Researcher: This site on the murein hydrolase activator NlpD, from Betaproteobacteria, mixes oily and aromatic side chains with lysines and arginines. How does a nanobody cover the first kind while accommodating those charges?

Target: MAWAWPTEGKMTKGYSDSNKGIEISGRMGQPVLAAGDGKVVYSGAGLRGYGKLIIIKHNKTFLSAYAHNSQLLVKEGQTVKKGQKIAEMGNTDADQVKLHFEIRRYGKPVDPMQYLEHKS

Starting nanobody: QVQLQESGGGLVQAGGSLRLSCAASERNSSIYLMGWFRQAPGREREFLAQIYLTVPLDYYAESVKDRTTISRDNAKNTVYLEMNNLNADDTGIYFCAASDIFFAYRESDYQYWGQGTQVTVSS

Modelled complex:
């Protein structure tokens, strides 16, 4: 599958042993977009440290997670398209306004920079 | 405290199927998922499958995904592992495990373990 960037902004933290995804700074309320087609399997705030969180299952192999949102715009069970607005950026369970974005392959965290399309 | 009890092991014939059950002694709201591992004699314990208790996610080890199904019955606090087309390499001790880490992906992410149930595949 082809992965789109989930939001605009500067990447302030990369994938590492201590960070299971990437972090992108931006403005409160900034659009957060689905990085690919899929089904929303989680939309809520029940996972400590993630704030308001969306998880999308794309296929048998991949899911993506979108953390720290100020507003969730999609519900569990909903089908989404790549590039669809699914949330608004926030700072829930975070020190600053940002998106924390993860890609997981068979549940294992992977470096999203290896999958996201190159910016021109 | 969560305690896990596997059942359904024993002797099975090659080419046959098995269905294992793992009953949890109590529902623990901090447990996000349960999984199955196995250990063949003289080998490291290997991951087989995991299933989430409250969201529709499950994952399988690549080596077994085409003949294995993990499922759950929340009313009984029980998860199941079905495996088809068994061969001698499937002989081992099968363990149920549970995790309070939502994004668990490795053995060290599982905090609760059953005692294991022996599965022996005969020719």
């Amino acid at each position: 599958m082809a992965w789109a960037w989930p939001t605009e902004g500067k990447m302030t933290k990369g994938y590492s042993d201590s960070n299971k995804g990437i972090e992108i700074s931006g403005r409160m309320g900034q659009p957060v977009l689905a990085a690919g087609d899929g089904k929303v399997v989680y939309s809520g705030a029940g996972l400590r440290g993630y704030g308001k969180l969306i998880i999308i299952k794309h296929n048998k192999t991949f899911l993506s997670a979108y953390a720290h949102n100020s507003q969730l715009l999609v519900k569990e069970g909903q089908t989404v398209k790549k590039g669809q607005k699914i949330a608004e950026m926030g700072n829930t369970d975070a020190d600053q306004v940002k998106l924390h974005f993860e890609i997981r392959r068979y549940g294992k965290p992977v470096d999203p920079m290896q999958y996201l399309e190159h910016k021109s | 405290q969560v305690q896990l009890q596997e059942s359904g092991g024993g002797l099975v014939q090659a080419g046959g199927s098995l269905r294992l059950s793992c009953a949890a002694s109590e529902r623990n709201s901090s447990i996000y998922l349960m999984g199955w591992f196995r250990q063949a004699p003289g080998r490291e314990r290997e991951f087989l499958a995991q299933i989430y208790l409250t969201v529709p996610l499950d994952y399988y080890a690549e080596s077994v995904k085409d003949r294995t199904t993990i499922s759950r019955d929340n009313a009984k606090n029980t998860v199941y592992l079905e495996m088809n087309n068994l061969n001698a390499d499937d002989t081992g001790i099968y363990f149920c495990a549970a995790s309070d880490i939502f994004f668990a992906y490795r053995e060290s992410d599982y905090q609760y373990w059953g005692q294991g149930t022996q599965v022996t595949v005969s020719s």

Modeller: Its three CDR loops share the job. All structures and outcomes here are computed, so experiments could tell a different story. Numbering runs sequentially along each chain, without an antibody scheme.

Researcher: The first round puts asparagine in place of Tyr59, a CDR2 residue resting against the target's Tyr106 and Gly107. What happens?

Modeller: Predicted affinity is higher, making this the current lead. Asn59 keeps both contacts and hydrogen-bonds to the target's Lys57, as does the backbone of binder Asp58. Binder Pro56 also reaches the target's Glu76. The smaller amide probably lets the loop settle closer.

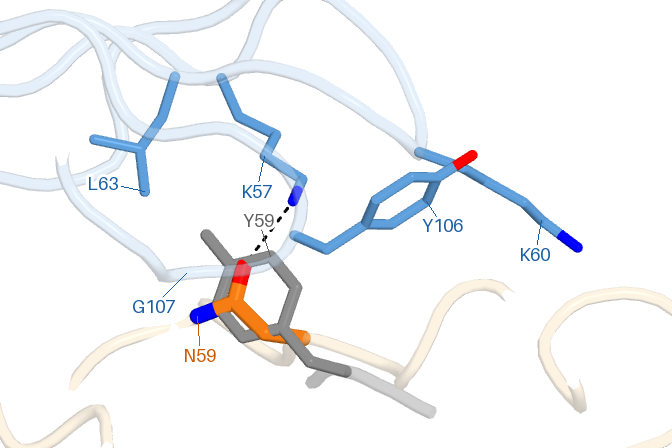
Asparagine in place of Tyr59 near target Lys57, Tyr106 and Gly107, with the old side chain gray, the new orange and the target blue. In every panel, a dashed line is a polar contact in that particular model; the discussion ignores those that don't recur across predictions.

Researcher: What about glutamate in place of Asp58, with its backbone bond to the target's Lys57?

Modeller: Predicted binding is essentially unchanged, so the lead stands. Glu58 only grazes that lysine, and binder Pro56 leaves the target's Glu76, suggesting neither contact is decisive alone.

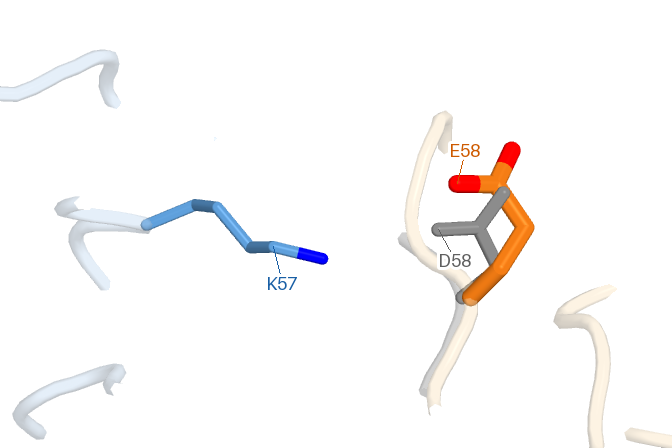
Glutamate in place of Asp58, beside target Lys57.

Researcher: Binder Leu57 lies against the target's Lys57 and Leu63. How does tyrosine in place of Leu57 fare?

Modeller: It is expected to be a much weaker binder. No reliable pose emerges, but the ring may be too bulky here.

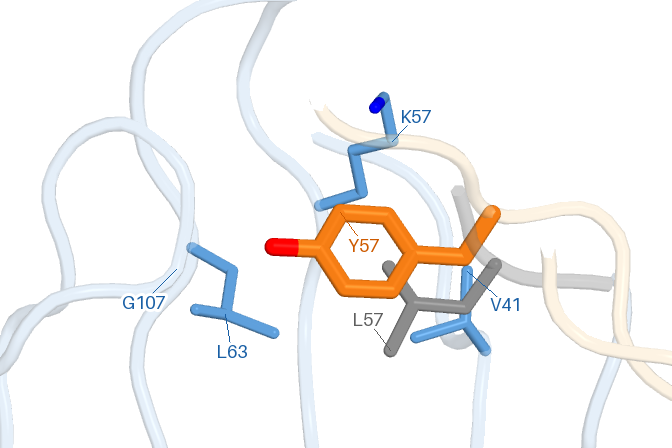
Tyrosine in place of Leu57, with target Val41, Lys57 and Leu63.

Researcher: And aspartate in place of Leu57, beside the same lysine and leucine?

Modeller: Predicted affinity is far lower, and the placement is uncertain. Despite the nearby positive charge, this spot seems to want a compact hydrocarbon, which neither replacement supplies.

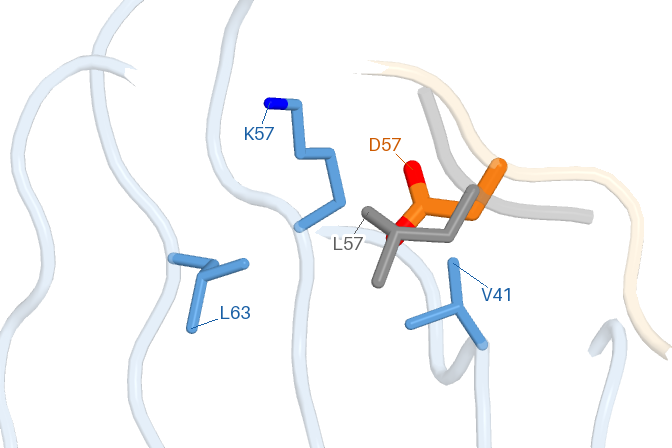
Aspartate in place of Leu57, with target Val41, Lys57 and Leu63.

Researcher: In CDR1, Tyr32 touches the target's Leu47. What does serine in place of Tyr32 do?

Modeller: It is predicted to destabilize the complex greatly, leaving no dependable arrangement. Serine is presumably too small to cover that leucine.

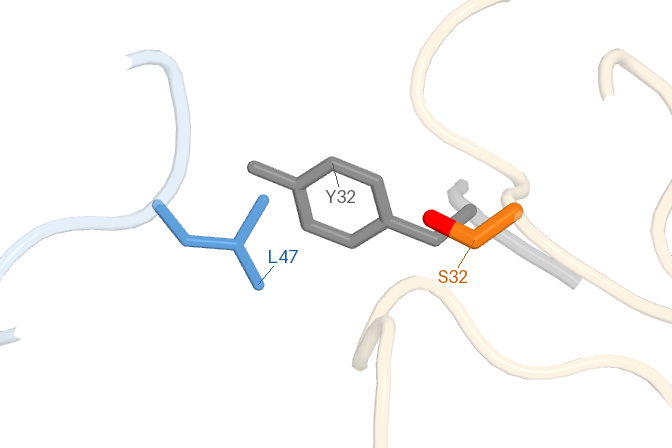
Serine in place of Tyr32, near target Leu47.

Researcher: Next come leucine in place of Pro56, which meets the target's Val41 and Glu76, and leucine in place of CDR3's Tyr105, which meets its Lys108 and Pro109.

Modeller: Predicted binding is much weaker, with no trustworthy pose. Losing proline's rigidity or tyrosine's flat face could matter, but the two effects cannot be separated.

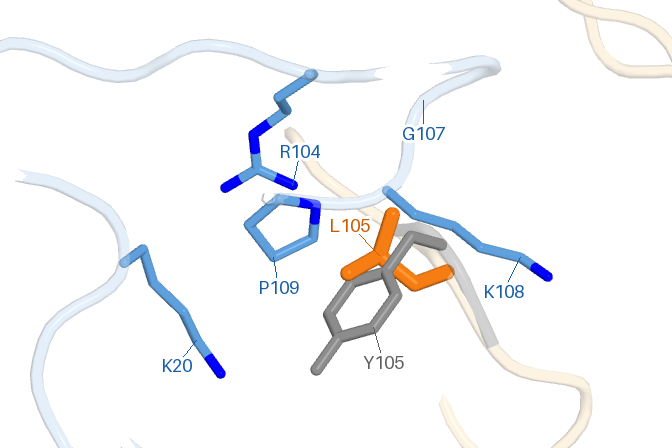
Leucine in place of Tyr105, near target Lys108 and Pro109.

Researcher: Suppose we have arginine in place of Asn59, which bonds to the target's Lys57 and touches its Tyr106 and Gly107.

Modeller: The modelled interface deteriorates sharply, and the nanobody's position becomes unclear. A long cation would plausibly repel the lysine that asparagine pairs with.

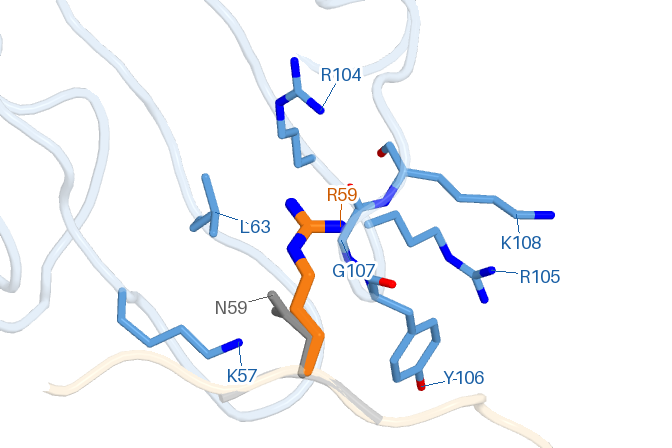
Arginine in place of Asn59, amid target Lys57, Arg105, Tyr106 and Gly107.

Researcher: Both binder Asp58 and Asn59 bond to that lysine. What about threonine in place of Asp58 with serine in place of Asn59?

Modeller: Together they give far lower predicted affinity and no convincing pose. Serine may be too short to reach, or threonine may distort the loop.

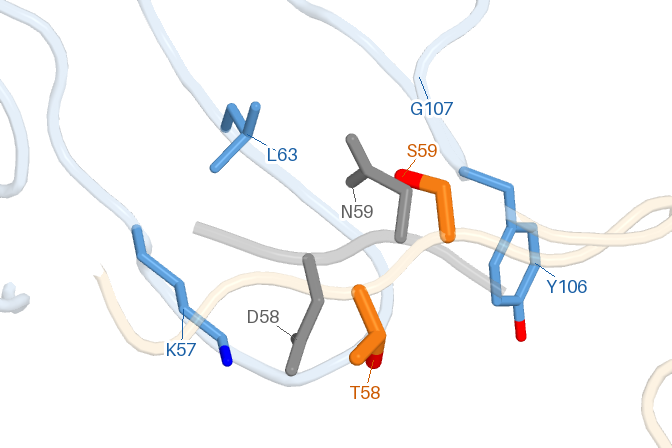
Threonine in place of Asp58 and serine in place of Asn59, near target Lys57 and Tyr106.

Researcher: Another CDR2 mutation is isoleucine in place of Val55, which contacts the target's Val41.

Modeller: This is expected to be a much stronger binder and becomes the current lead. The side chain now leans on the target's Tyr42 instead. Its extra carbon probably extends nonpolar packing to that ring while preserving valine's branching.

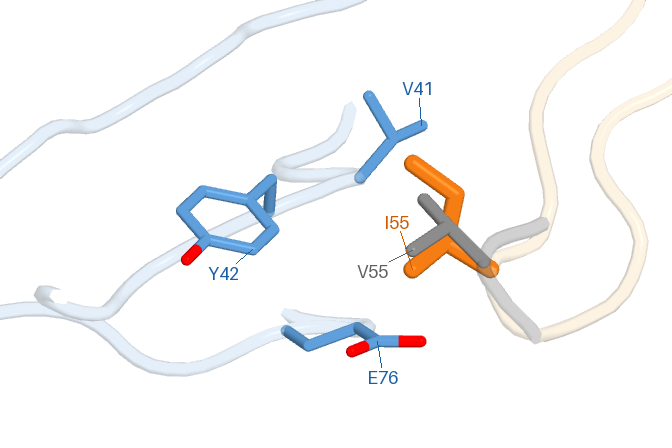
Isoleucine in place of Val55, with target Val41 and Tyr42.

Researcher: In CDR3, Phe102 sits against the target's Leu47 and Ile55. What follows from histidine in place of Phe102?

Modeller: Predicted binding is far weaker. His102 keeps the leucine but loses the isoleucine. Binder Phe103 picks up that leucine, while binder Tyr32 lets go. A smaller, polar ring seems poorly matched to this oily patch.

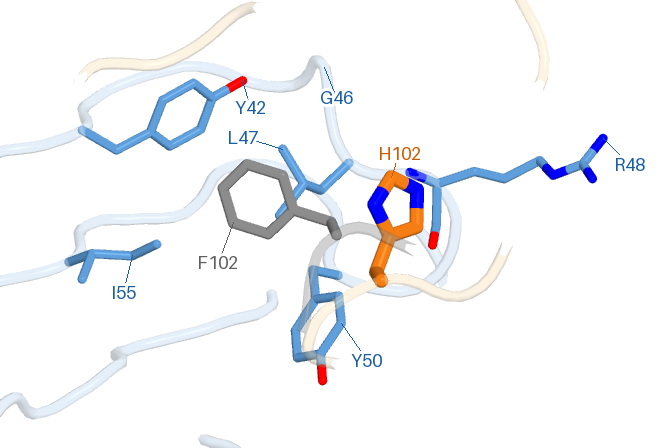
Histidine in place of Phe102, near target Leu47 and Ile55.

Researcher: Now take proline in place of Ser29, a CDR1 residue without lasting target contact, plus tyrosine in place of Asn59, the partner of the target's Lys57.

Modeller: The pair is predicted to destabilize the complex severely. Pro29 makes no lasting contact either. Tyr59 touches the target's Leu63, Tyr106 and Gly107, but binder positions 58 and 59 both lose their lysine bonds. That echoes the first round, although proline may contribute.

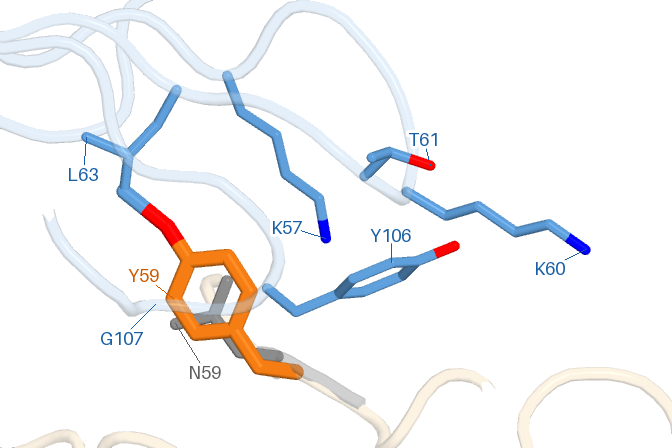
Tyrosine in place of Asn59, with target Lys57, Leu63, Tyr106 and Gly107.

Researcher: What of histidine in place of Ile55, the binder's contact with target Tyr42, alongside lysine in place of Phe102, which covers target Leu47 and Ile55?

Modeller: Predicted affinity falls steeply, and no pose is credible. Both mutations bring polarity to hydrophobic contacts, so either could be responsible.

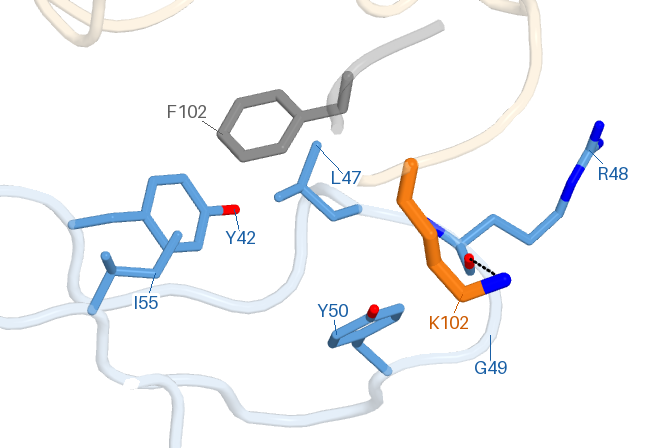
Lysine in place of Phe102, near target Leu47 and Ile55.

Researcher: Two CDR3 residues have no persistent target contact. What happens with arginine in place of Asp100 and asparagine in place of Gln111?

Modeller: The modelled interface improves, and both enter the current lead. Neither new residue steadily touches the target, so contacts don't explain the gain, and neither can take sole credit.

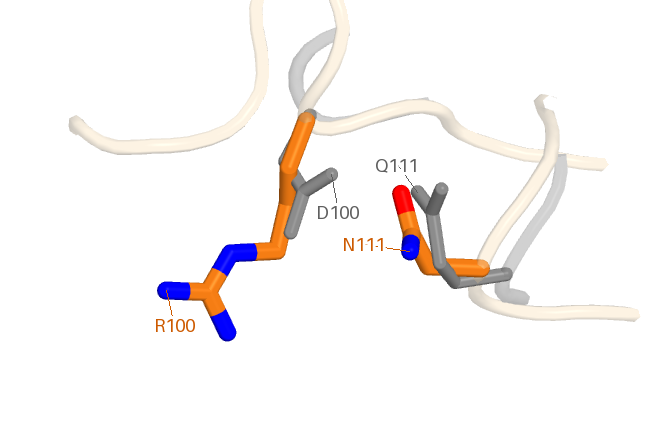
Arginine in place of Asp100 and asparagine in place of Gln111, with no target residue close enough to draw.

Researcher: How about histidine in place of Pro56, against the target's Val41 and Glu76?

Modeller: Predicted affinity is about level, and the lead keeps proline. His56 merely brushes those residues, and binder Ile55 loses the target's Tyr42. Why that costs so little is unclear.

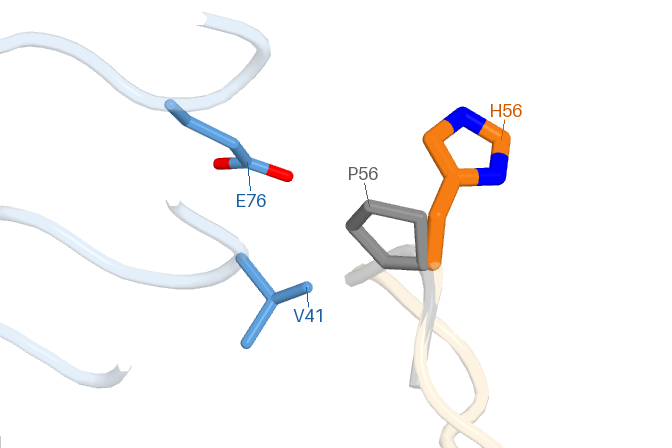
Histidine in place of Pro56, near target Val41 and Glu76.

Researcher: And glutamine in place of Phe102, on the target's Leu47 and Ile55?

Modeller: That is expected to be a far weaker binder. Gln102 retains the leucine and hydrogen-bonds to the backbone of target Arg48, but loses the isoleucine. Binder Phe103 and Tyr105 gain target Leu47 and Lys20 respectively, while binder Leu57 leaves target Val41. The additions apparently cannot replace phenylalanine's hydrophobic coverage.

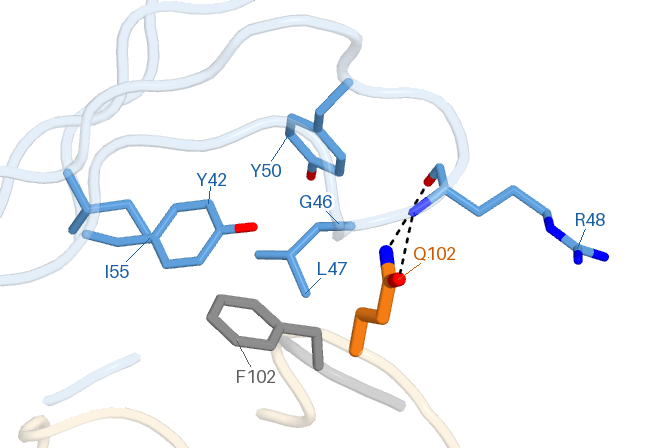
Glutamine in place of Phe102, with target Leu47, Arg48 and Ile55.

Researcher: What does phenylalanine in place of Tyr105 do, against the target's Lys108 and Pro109?

Modeller: Predicted binding is weaker. Both contacts persist, so they don't account for it, though the hydroxyl may suit these polar surroundings.

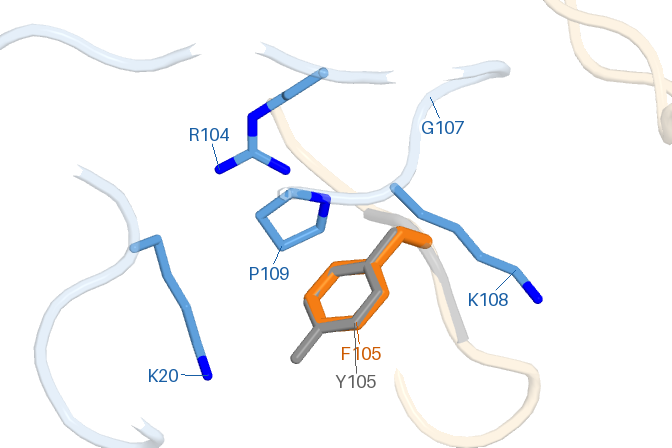
Phenylalanine in place of Tyr105, near target Lys108 and Pro109.

Researcher: Which design comes out best overall?

Modeller: The one carrying Ile55, Asn59, Arg100 and Asn111, with a confidently modelled interface and much higher predicted affinity than the start.

Final nanobody: QVQLQESGGGLVQAGGSLRLSCAASERNSSIYLMGWFRQAPGREREFLAQIYLTIPLDNYAESVKDRTTISRDNAKNTVYLEMNNLNADDTGIYFCAASRIFFAYRESDYNYWGQGTQVTVSS

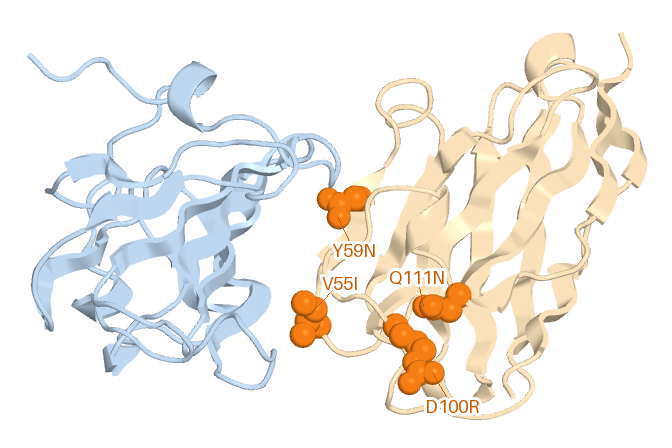
The final complex, with the target pale blue, the binder pale orange and side chains differing from the start as orange spheres.

Researcher: So what does this target want from a binder?

Modeller: The predictions favor hydrophobic coverage with well-placed polar partners. Binder Tyr32 and Phe102 cover target Leu47, with Phe102 also reaching target Ile55. In CDR2, they favor isoleucine at 55 against target Tyr42, leucine at 57 against target Val41, Lys57 and Leu63, and a small amide at 59 bonding to that lysine. At binder position 105, tyrosine is preferred to phenylalanine.

Binder Phe103 meets target Tyr50, Ile55 and Arg104. From the framework, Glu62 forms a salt bridge with target Arg105 and joins Lys65 against target Tyr106, though none of these three binder residues is varied.

Binder positions 56 and 58 allow some latitude. The predictions argue against polar replacements at 102, tyrosine or aspartate at 57, serine at 32, and arginine or tyrosine at 59.